# A nanobody against the aromatic face of a beta-propeller

A tyrosine, followed along its strand by two phenylalanines, marks this site on a six-bladed beta-propeller from Candidatus Marinimicrobia. Its ring offers a surface for packing and its hydroxyl a partner for hydrogen bonds. The binder is a nanobody, numbered sequentially, like the target, and not by an antibody scheme. All structures and binding outcomes here are computed; none is measured.

Target sequence: METDSTGKIFVLDGLNRKVKIFSPELAFLSSFGTYDRTPGSFGFPKGITVSRDGFIFVSDAAFGNIQIFTQQGALLYFFGQTGWEQGEFILPTALSFDNEDRLYVVDQYNNRIQVFQYYAQP

Starting nanobody: QVQLQESGGGLVQAGGSLRLSCAASAAVSSLNQVGWYRQAPGKERAAAAAATRGGGTAAADSVKGRFTISRDNAKNTVYLQMNSLKPEDTAVYYCAADLNLRLMYDYWGQGTQVTVSS

Structure prediction before any mutation:
Amino acid sequence: METDSTGKIFVLDGLNRKVKIFSPELAFLSSFGTYDRTPGSFGFPKGITVSRDGFIFVSDAAFGNIQIFTQQGALLYFFGQTGWEQGEFILPTALSFDNEDRLYVVDQYNNRIQVFQYYAQP
Amino acid sequence: QVQLQESGGGLVQAGGSLRLSCAASAAVSSLNQVGWYRQAPGKERAAAAAATRGGGTAAADSVKGRFTISRDNAKNTVYLQMNSLKPEDTAVYYCAADLNLRLMYDYWGQGTQVTVSS
Repeated sequence: METDSTGKIFVLDGLNRKVKIFSPELAFLSSFGTYDRTPGSFGFPKGITVSRDGFIFVSDAAFGNIQIFTQQGALLYFFGQTGWEQGEFILPTALSFDNEDRLYVVDQYNNRIQVFQYYAQP
Repeated sequence: QVQLQESGGGLVQAGGSLRLSCAASAAVSSLNQVGWYRQAPGKERAAAAAATRGGGTAAADSVKGRFTISRDNAKNTVYLQMNSLKPEDTAVYYCAADLNLRLMYDYWGQGTQVTVSS
């Protein structure tokens, strides 16, 4: 589970293909996500993190990508495809940001961690 | 520096179709990712569809099966085919592109209005 700057709690329910959002007091606020065989939905979501400006990053092992959403569940951006090149993934799993907005992605079947610099939109 | 120019917006009846075009000042084949975004009144800008250089595509749940993104490298143009339009598709549509993987789009068009009447 991950938190944003206001203390909201974000949980990836991978089996139900949902991101669930709770208040800091653990009250359910909302959820988003649907299963589909194509990117933009969730195929096999594995990891979640939240940027410091409040956007939700979800890794998806079925698509070999990272998808970025608003807290209302609107897709903003995606990157990656199944592969071994830079910016491609084979079984992307855990995600996390450091204090300098660098996104760390565990690229499990490529036996590496890839690091990306995140730039918040102006 | 890449300039993007949208065209093809307009007023259409629900159930109709439109094709948006986005002309690029640089070769479309040199762009890393291209996308179509929309912003409805009172809402944040959100992706409708996007495509990578490698041919992978993604679409928002609300438009899957109805909207198709494509690139035409010979014409330096990105298209959005919009079918089975609904009033909730009413928005300003923006073309966007990036050259590098920076987790954000570098270039945006000025937008084209699509209005779907019921």

The tyrosine is the target's Y77. The binder's CDR1 meets Y77 and F78, CDR2 covers F78 and P39, and CDR3 reaches F79, F116 and the C-terminal tail. Each variant is built on the working design, the best one so far. Substitutions always refer to the binder.

## The loops over the aromatic strand

The first variant combines T57D in CDR2 with L101P in CDR3. The threonine grazes the target's P39 and F78, while the leucine rests against F79 and F116. The pair is predicted to reduce affinity, and no reliable pose emerges. Proline may distort the loop, or aspartate may sit poorly beside nonpolar rings.

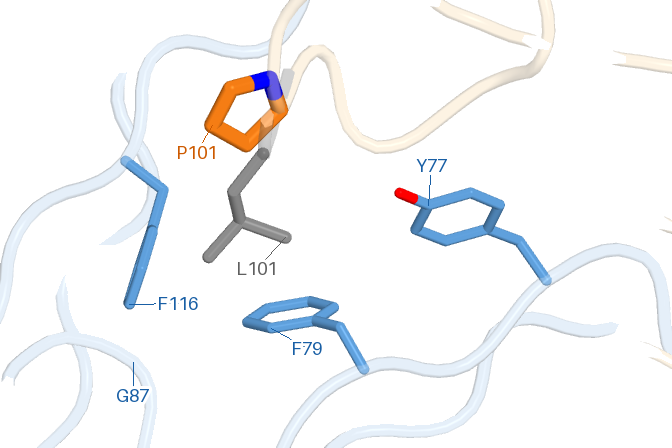
L101P near target Y77, F79 and F116, with the old side chain gray, the new one orange and target residues blue. Dashes in these pictures mark polar contacts in a single prediction; the description keeps to bonds found in a majority of the models.

T57I changes the same lightly touching threonine on its own. With it installed, the nanobody is expected to be a roughly equivalent binder. Isoleucine brushes the same residues, suggesting that the hydroxyl contributes little. The working design keeps threonine.

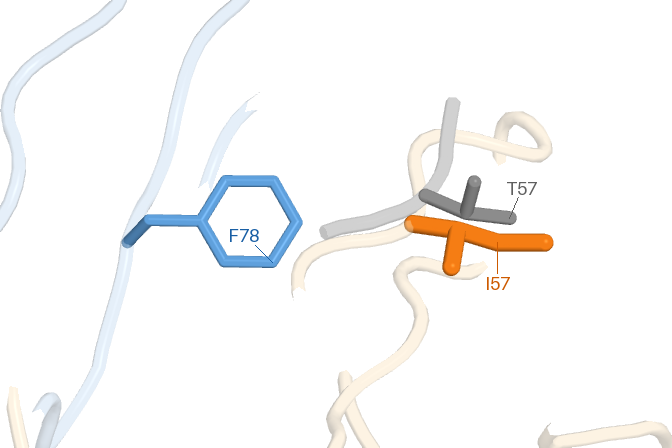
T57I beside target F78.

Q33M replaces a CDR1 glutamine that lies against target Y77 and F78 and hydrogen-bonds to the F78 backbone. In the model, it appears to impair binding severely, leaving no dependable pose. Methionine is similar in size but lacks the amide, so that hydrogen bond is probably important.

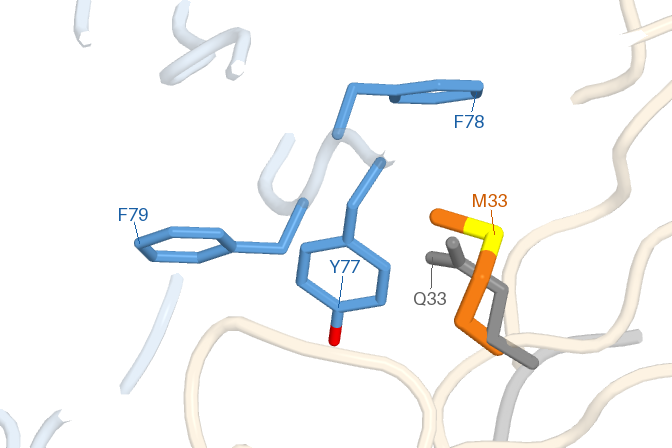
Q33M with target Y77, F78 and F79.

L101V and R102H alter neighbors in CDR3, the leucine touching target F79 and F116 and the arginine lying along Y119. Together they are predicted to weaken binding, and the complex cannot be placed with confidence. Both side chains lose reach, and either could be responsible.

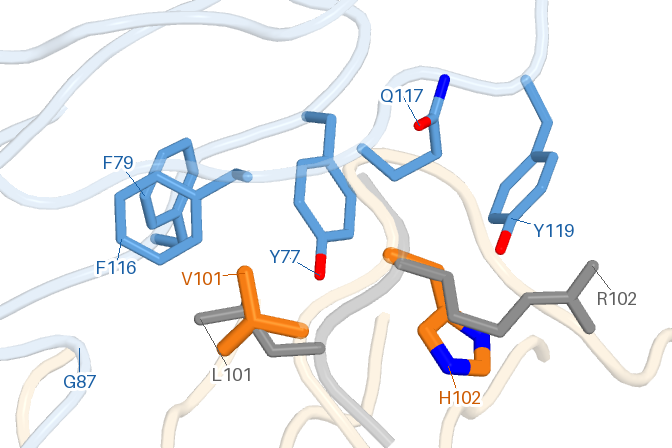
L101V and R102H near target F79, F116 and Y119.

The next variant pairs A58V with L103W. The CDR2 alanine contacts target P39 and F78; the CDR3 leucine nestles among F79, F116, Y118 and the target's own L103. The result is expected to be a far inferior binder, with no settled pose. Added bulk plausibly crowds one or both sites.

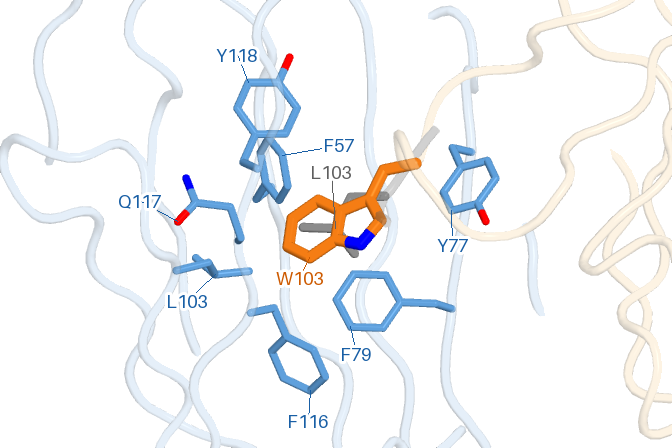
L103W among target F79, L103, F116 and Y118.

T57F and R102S replace the threonine skimming target P39 and F78 and the arginine against Y119. Modelled binding suffers greatly, and the pose is again uncertain. Serine would offer Y119 little surface, although the bulky phenylalanine may also contribute. The starting sequence remains the working design.

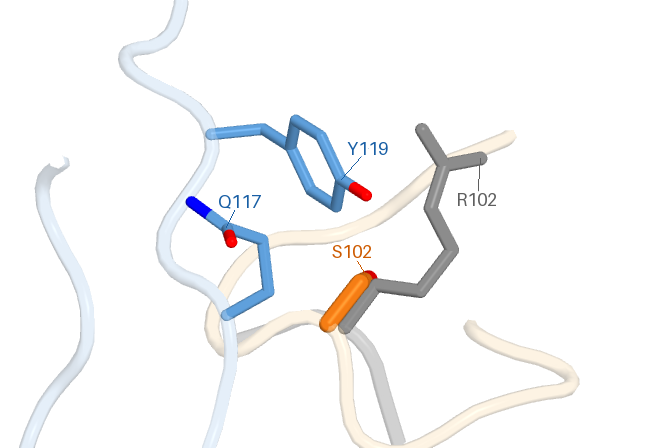
R102S beside target Q117 and Y119.

## CDR2 and the target's tail

G56S changes a CDR2 glycine that just reaches target F78 and Q81, and M104R a CDR3 methionine lying on Y119 and Q121. The pair is predicted to enhance affinity greatly, and both are carried forward. Serine makes only glancing contacts, while arginine keeps Y119 and hydrogen-bonds to the A120 backbone. The binder's R102 and L103 gain backbone hydrogen bonds to Y119 and Q121, and its L101 reaches Y77. A better-secured tail may explain the gain, though neither substitution is isolated.

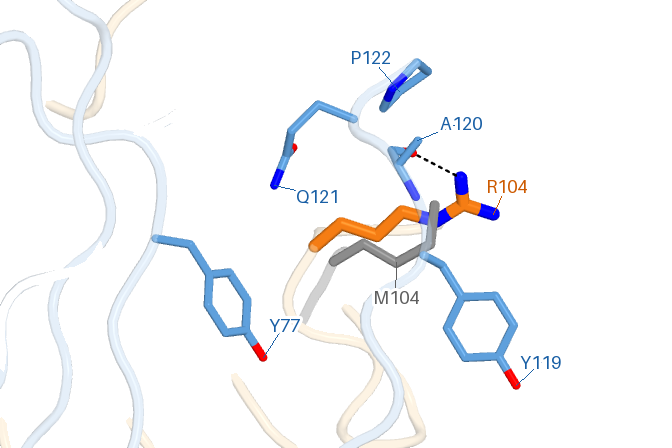
M104R with target Y119, A120 and Q121.

R53K in CDR2 and N100E in CDR3 affect residues with no steady hold on the target. With both installed, the nanobody is expected to be a superior binder, and it becomes the working design. Neither new residue makes a lasting contact, so the contacts do not explain the improvement.

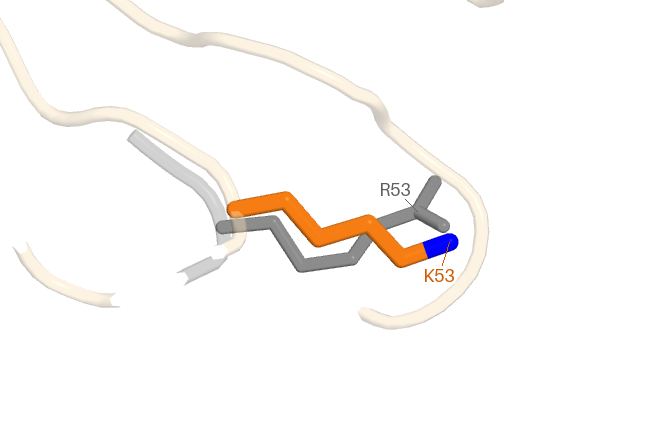
R53K, with no target residue close enough to draw.

A51I and A58T enlarge two CDR2 alanines, the first grazing target F78 and the second set against P39 and F78. They appear to impair predicted binding severely. Threonine keeps both contacts, while isoleucine finds none. The binder's L103 gains Y77, but its L101 loses that ring, and hydrogen bonds from K64 to target S41 and from R102 to Y119 disappear. The branched side chains may shift the whole binder.

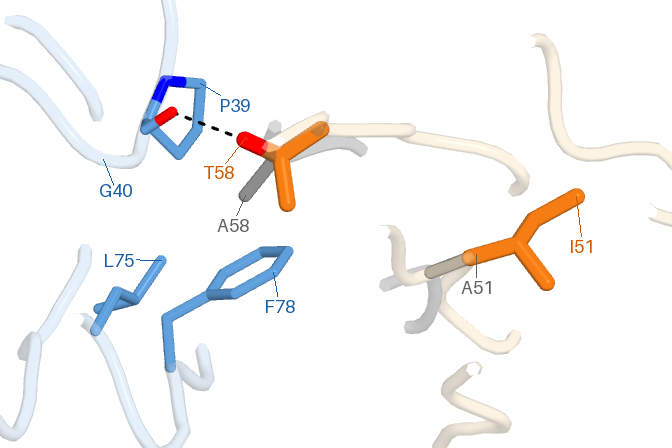
A51I and A58T near target P39, L75 and F78.

K53R restores arginine at a position without steady contacts, while R104F removes the arginine that meets target Y119 and the A120 backbone. This variant is predicted to reduce affinity. Phenylalanine lies against Y118, Y119 and Q121, but its side chain cannot hydrogen-bond, and the binder's R102 also loses its backbone bond to Y119. Packing may be a poor exchange for these bonds, though the reversion could matter too.

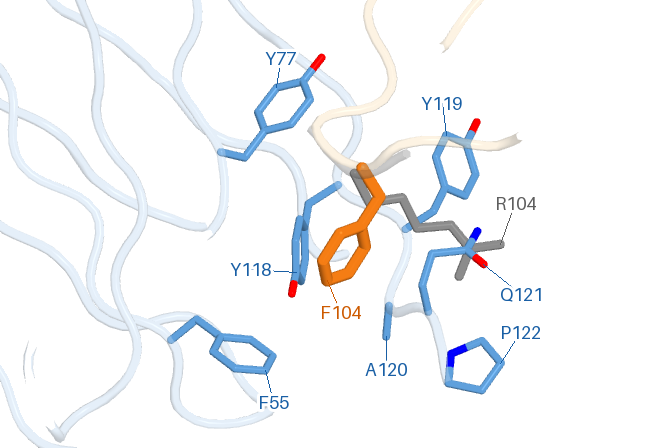
R104F with target Y118, Y119 and Q121.

## Around the target's Y77 and F78

Y105V shrinks a CDR3 tyrosine that leans on target Y77. The nanobody is expected to bind better, and valine joins the working design. It still touches Y77, while the binder's N32 gains a hydrogen bond to that residue, A46 meets A74, and S56 settles against F78. The smaller side chain probably allows closer seating.

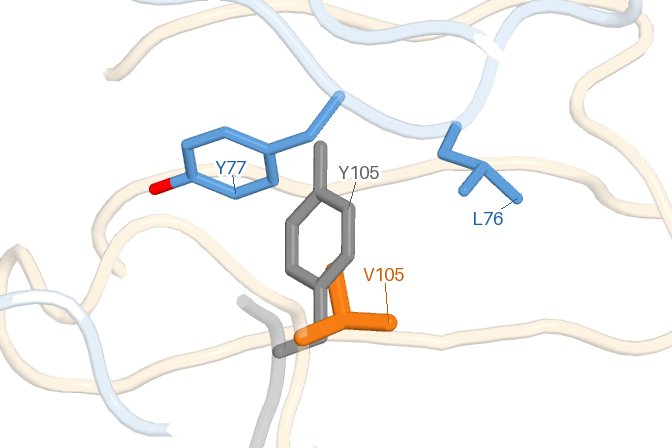
Y105V beside target L76 and Y77.

Q33V removes the glutamine that touches target Y77 and bonds to the F78 backbone, and S56Y replaces the serine now against F78. Modelled binding appears much weaker. Valine retains only Y77 and the new tyrosine turns to Q81, so both positions abandon F78, although the binder's L103 gains Y77. This fits the earlier loss with Q33M, without clearing S56Y.

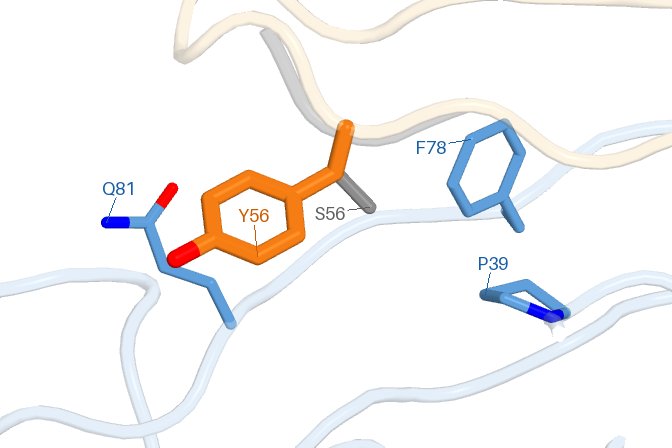
S56Y with target P39, F78 and Q81.

## The hydrophobic pocket and its rim

L103I changes the leucine enclosed by target F79, L103, F116 and Y118. Its companion, R104Y, replaces an arginine that now lies on Y119 and Q121 and bonds to the Y119 backbone. The pair is predicted to reduce affinity sharply. Isoleucine trades target L103 and F116 for F57 and I68, and tyrosine engages only Q121. The binder's S56 and L101 lose F78 and Y77, respectively. Altered branching in the pocket and the lost hold on Y119 are both plausible causes.

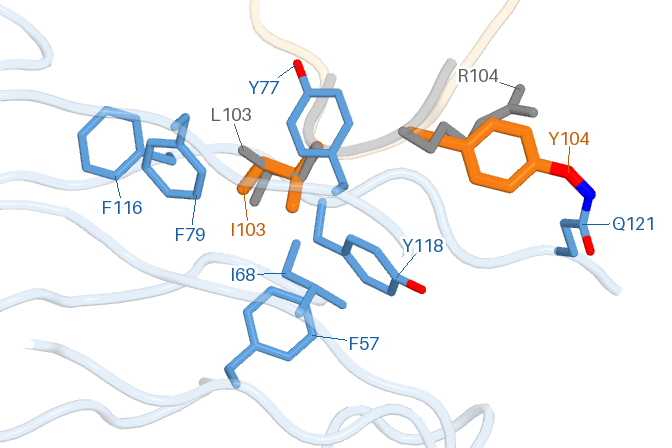
L103I and R104Y among target F57, I68, F79, Y118 and Q121.

L103M and R104K replace the same pocket leucine and tail-binding arginine. With these installed, the nanobody is expected to be a roughly equivalent binder, and the working design stands. Methionine contacts target I68, F79, F116, Q117 and Y118. Lysine keeps the bond to the Y119 backbone, though the binder's R102 loses its own. A flexible hydrophobic chain and a long cationic one seem to preserve the essential roles.

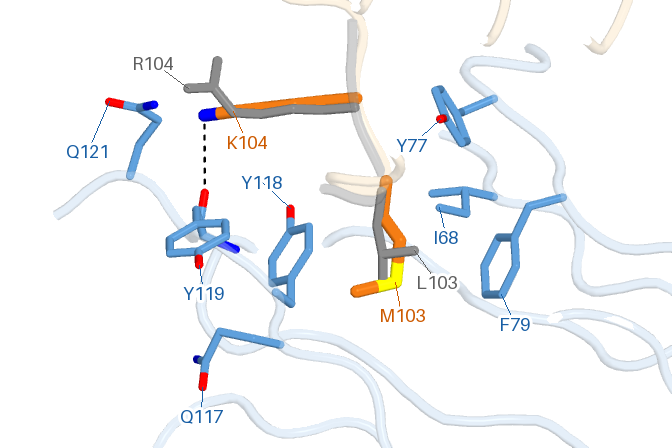
L103M and R104K with target I68, F79, Y118 and Y119.

D98L removes a CDR3 aspartate that touches and hydrogen-bonds to target Y77, while L101V shortens the leucine spanning Y77, F79 and F116. They appear to impair computed binding greatly. Neither new residue holds Y77. The binder's L103 slips from F116 toward F57, A46 leaves A74, and R102 loses its bond to Y119. Releasing the central tyrosine probably unsettles the loop.

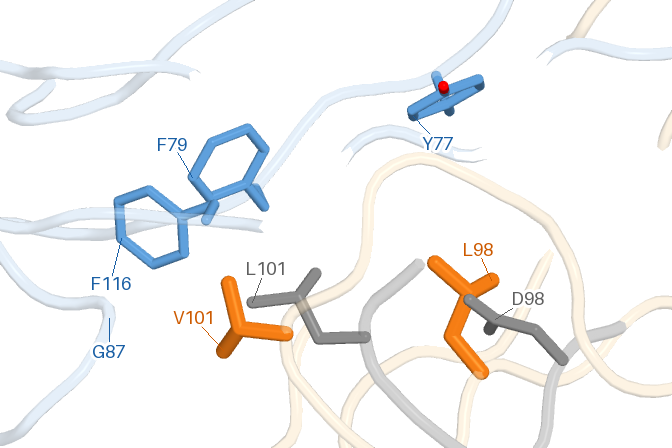
D98L and L101V near target Y77, F79 and F116.

L103D acts alone on the leucine among target F79, L103, F116 and Y118. It is predicted to reduce affinity drastically, and yields no trustworthy pose. The likely cost is stripping water from a carboxylate to bury it among nonpolar side chains.

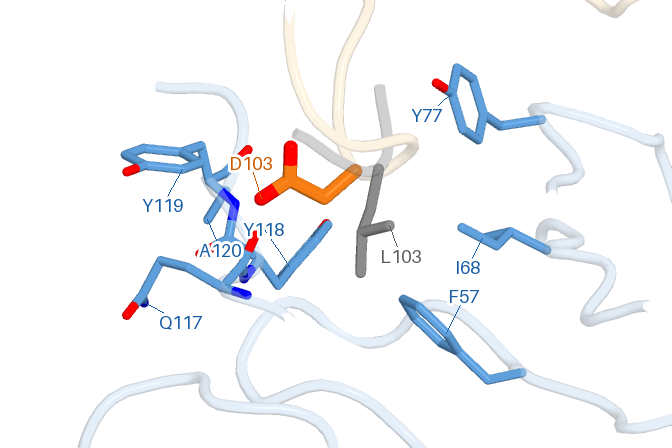
L103D laid onto the earlier design's pose, near target F57, I68 and Y118.

R102V replaces the arginine that lies along target Y119 and pairs with it backbone to backbone. The nanobody is expected to prove a far inferior binder. Valine still touches Y119, but the hydrogen bond goes, as do the binder's contacts from N32 to Y77, A46 to A74 and S56 to F78. Because that bond uses the main chain, arginine probably helps by positioning the loop, consistent with the variants carrying histidine or serine here.

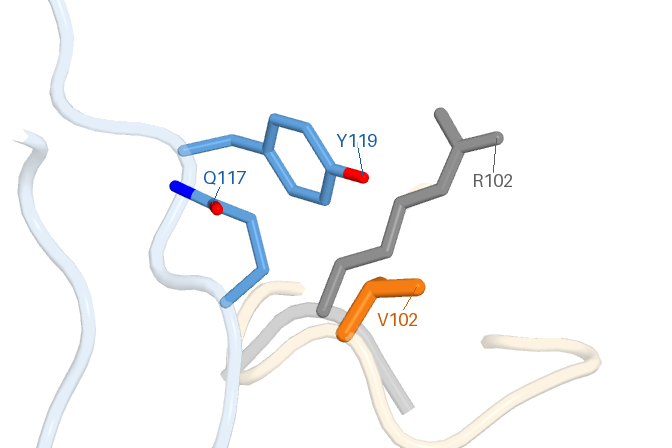
R102V beside target Q117 and Y119.

D98F exchanges the aspartate bonded to target Y77 for an aromatic ring. Predicted binding falls steeply. Phenylalanine touches Y77 without a hydrogen bond, and framework contacts from E44 to target T70 and from A46 to A74 vanish. Together with the D98L variant, this suggests that the position needs a polar partner for the tyrosine.

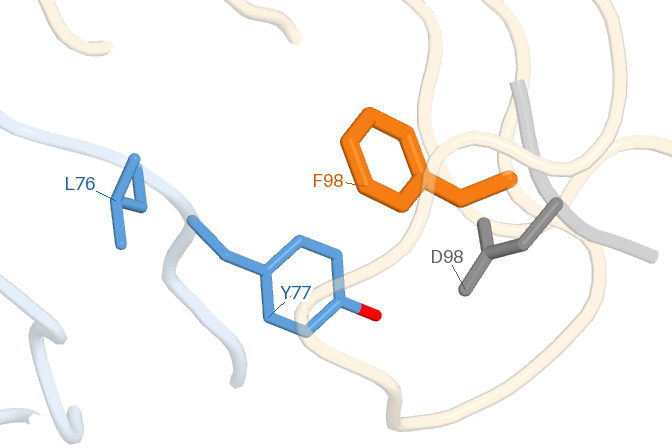
D98F beside target L76 and Y77.

## What the target asks of a binder

The best design carries R53K, G56S, N100E, M104R and Y105V. It has a confidently modelled interface and is predicted to bind far better than the starting nanobody.

Final sequence: QVQLQESGGGLVQAGGSLRLSCAASAAVSSLNQVGWYRQAPGKERAAAAAATKGGSTAAADSVKGRFTISRDNAKNTVYLQMNSLKPEDTAVYYCAADLELRLRVDYWGQGTQVTVSS

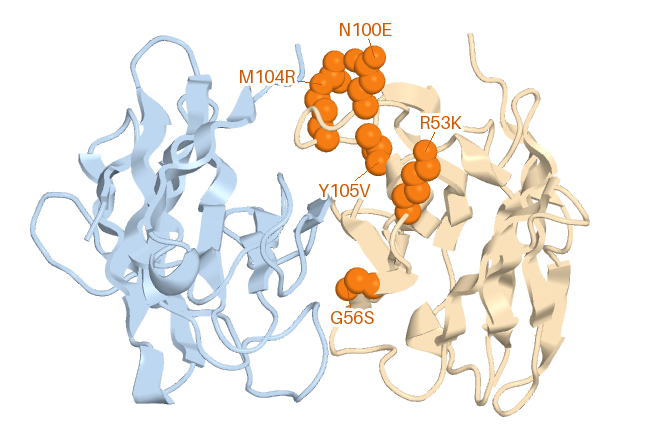
The final complex, with the target pale blue, the binder pale orange and side chains that differ from the start as orange spheres.

The predictions favor hydrogen-bonding partners for the target's aromatic strand: binder D98 and N32 for Y77, and Q33 for the F78 backbone. Beside Y77, valine suits binder position 105 better than tyrosine. The hydrophobic patch favors leucine at 101 and leucine, or perhaps methionine, at 103. The tail favors arginine at 102 and arginine or lysine at 104.

The framework also carries the modelled interface, although no variant tests it. Binder Y37 and A47 hydrogen-bond to the target's L76 and L75 backbone, D61 bonds to T34 and S41, and K64 forms a salt bridge with D36.

The predictions argue against a carboxylate at binder position 103, nonpolar replacements at 33 or 98, and valine at 102. Less certainly, since these changes come only in pairs, they discourage aromatic rings at 103 or 104 and added bulk at 51, 56 and 58, where small residues face the target's F78.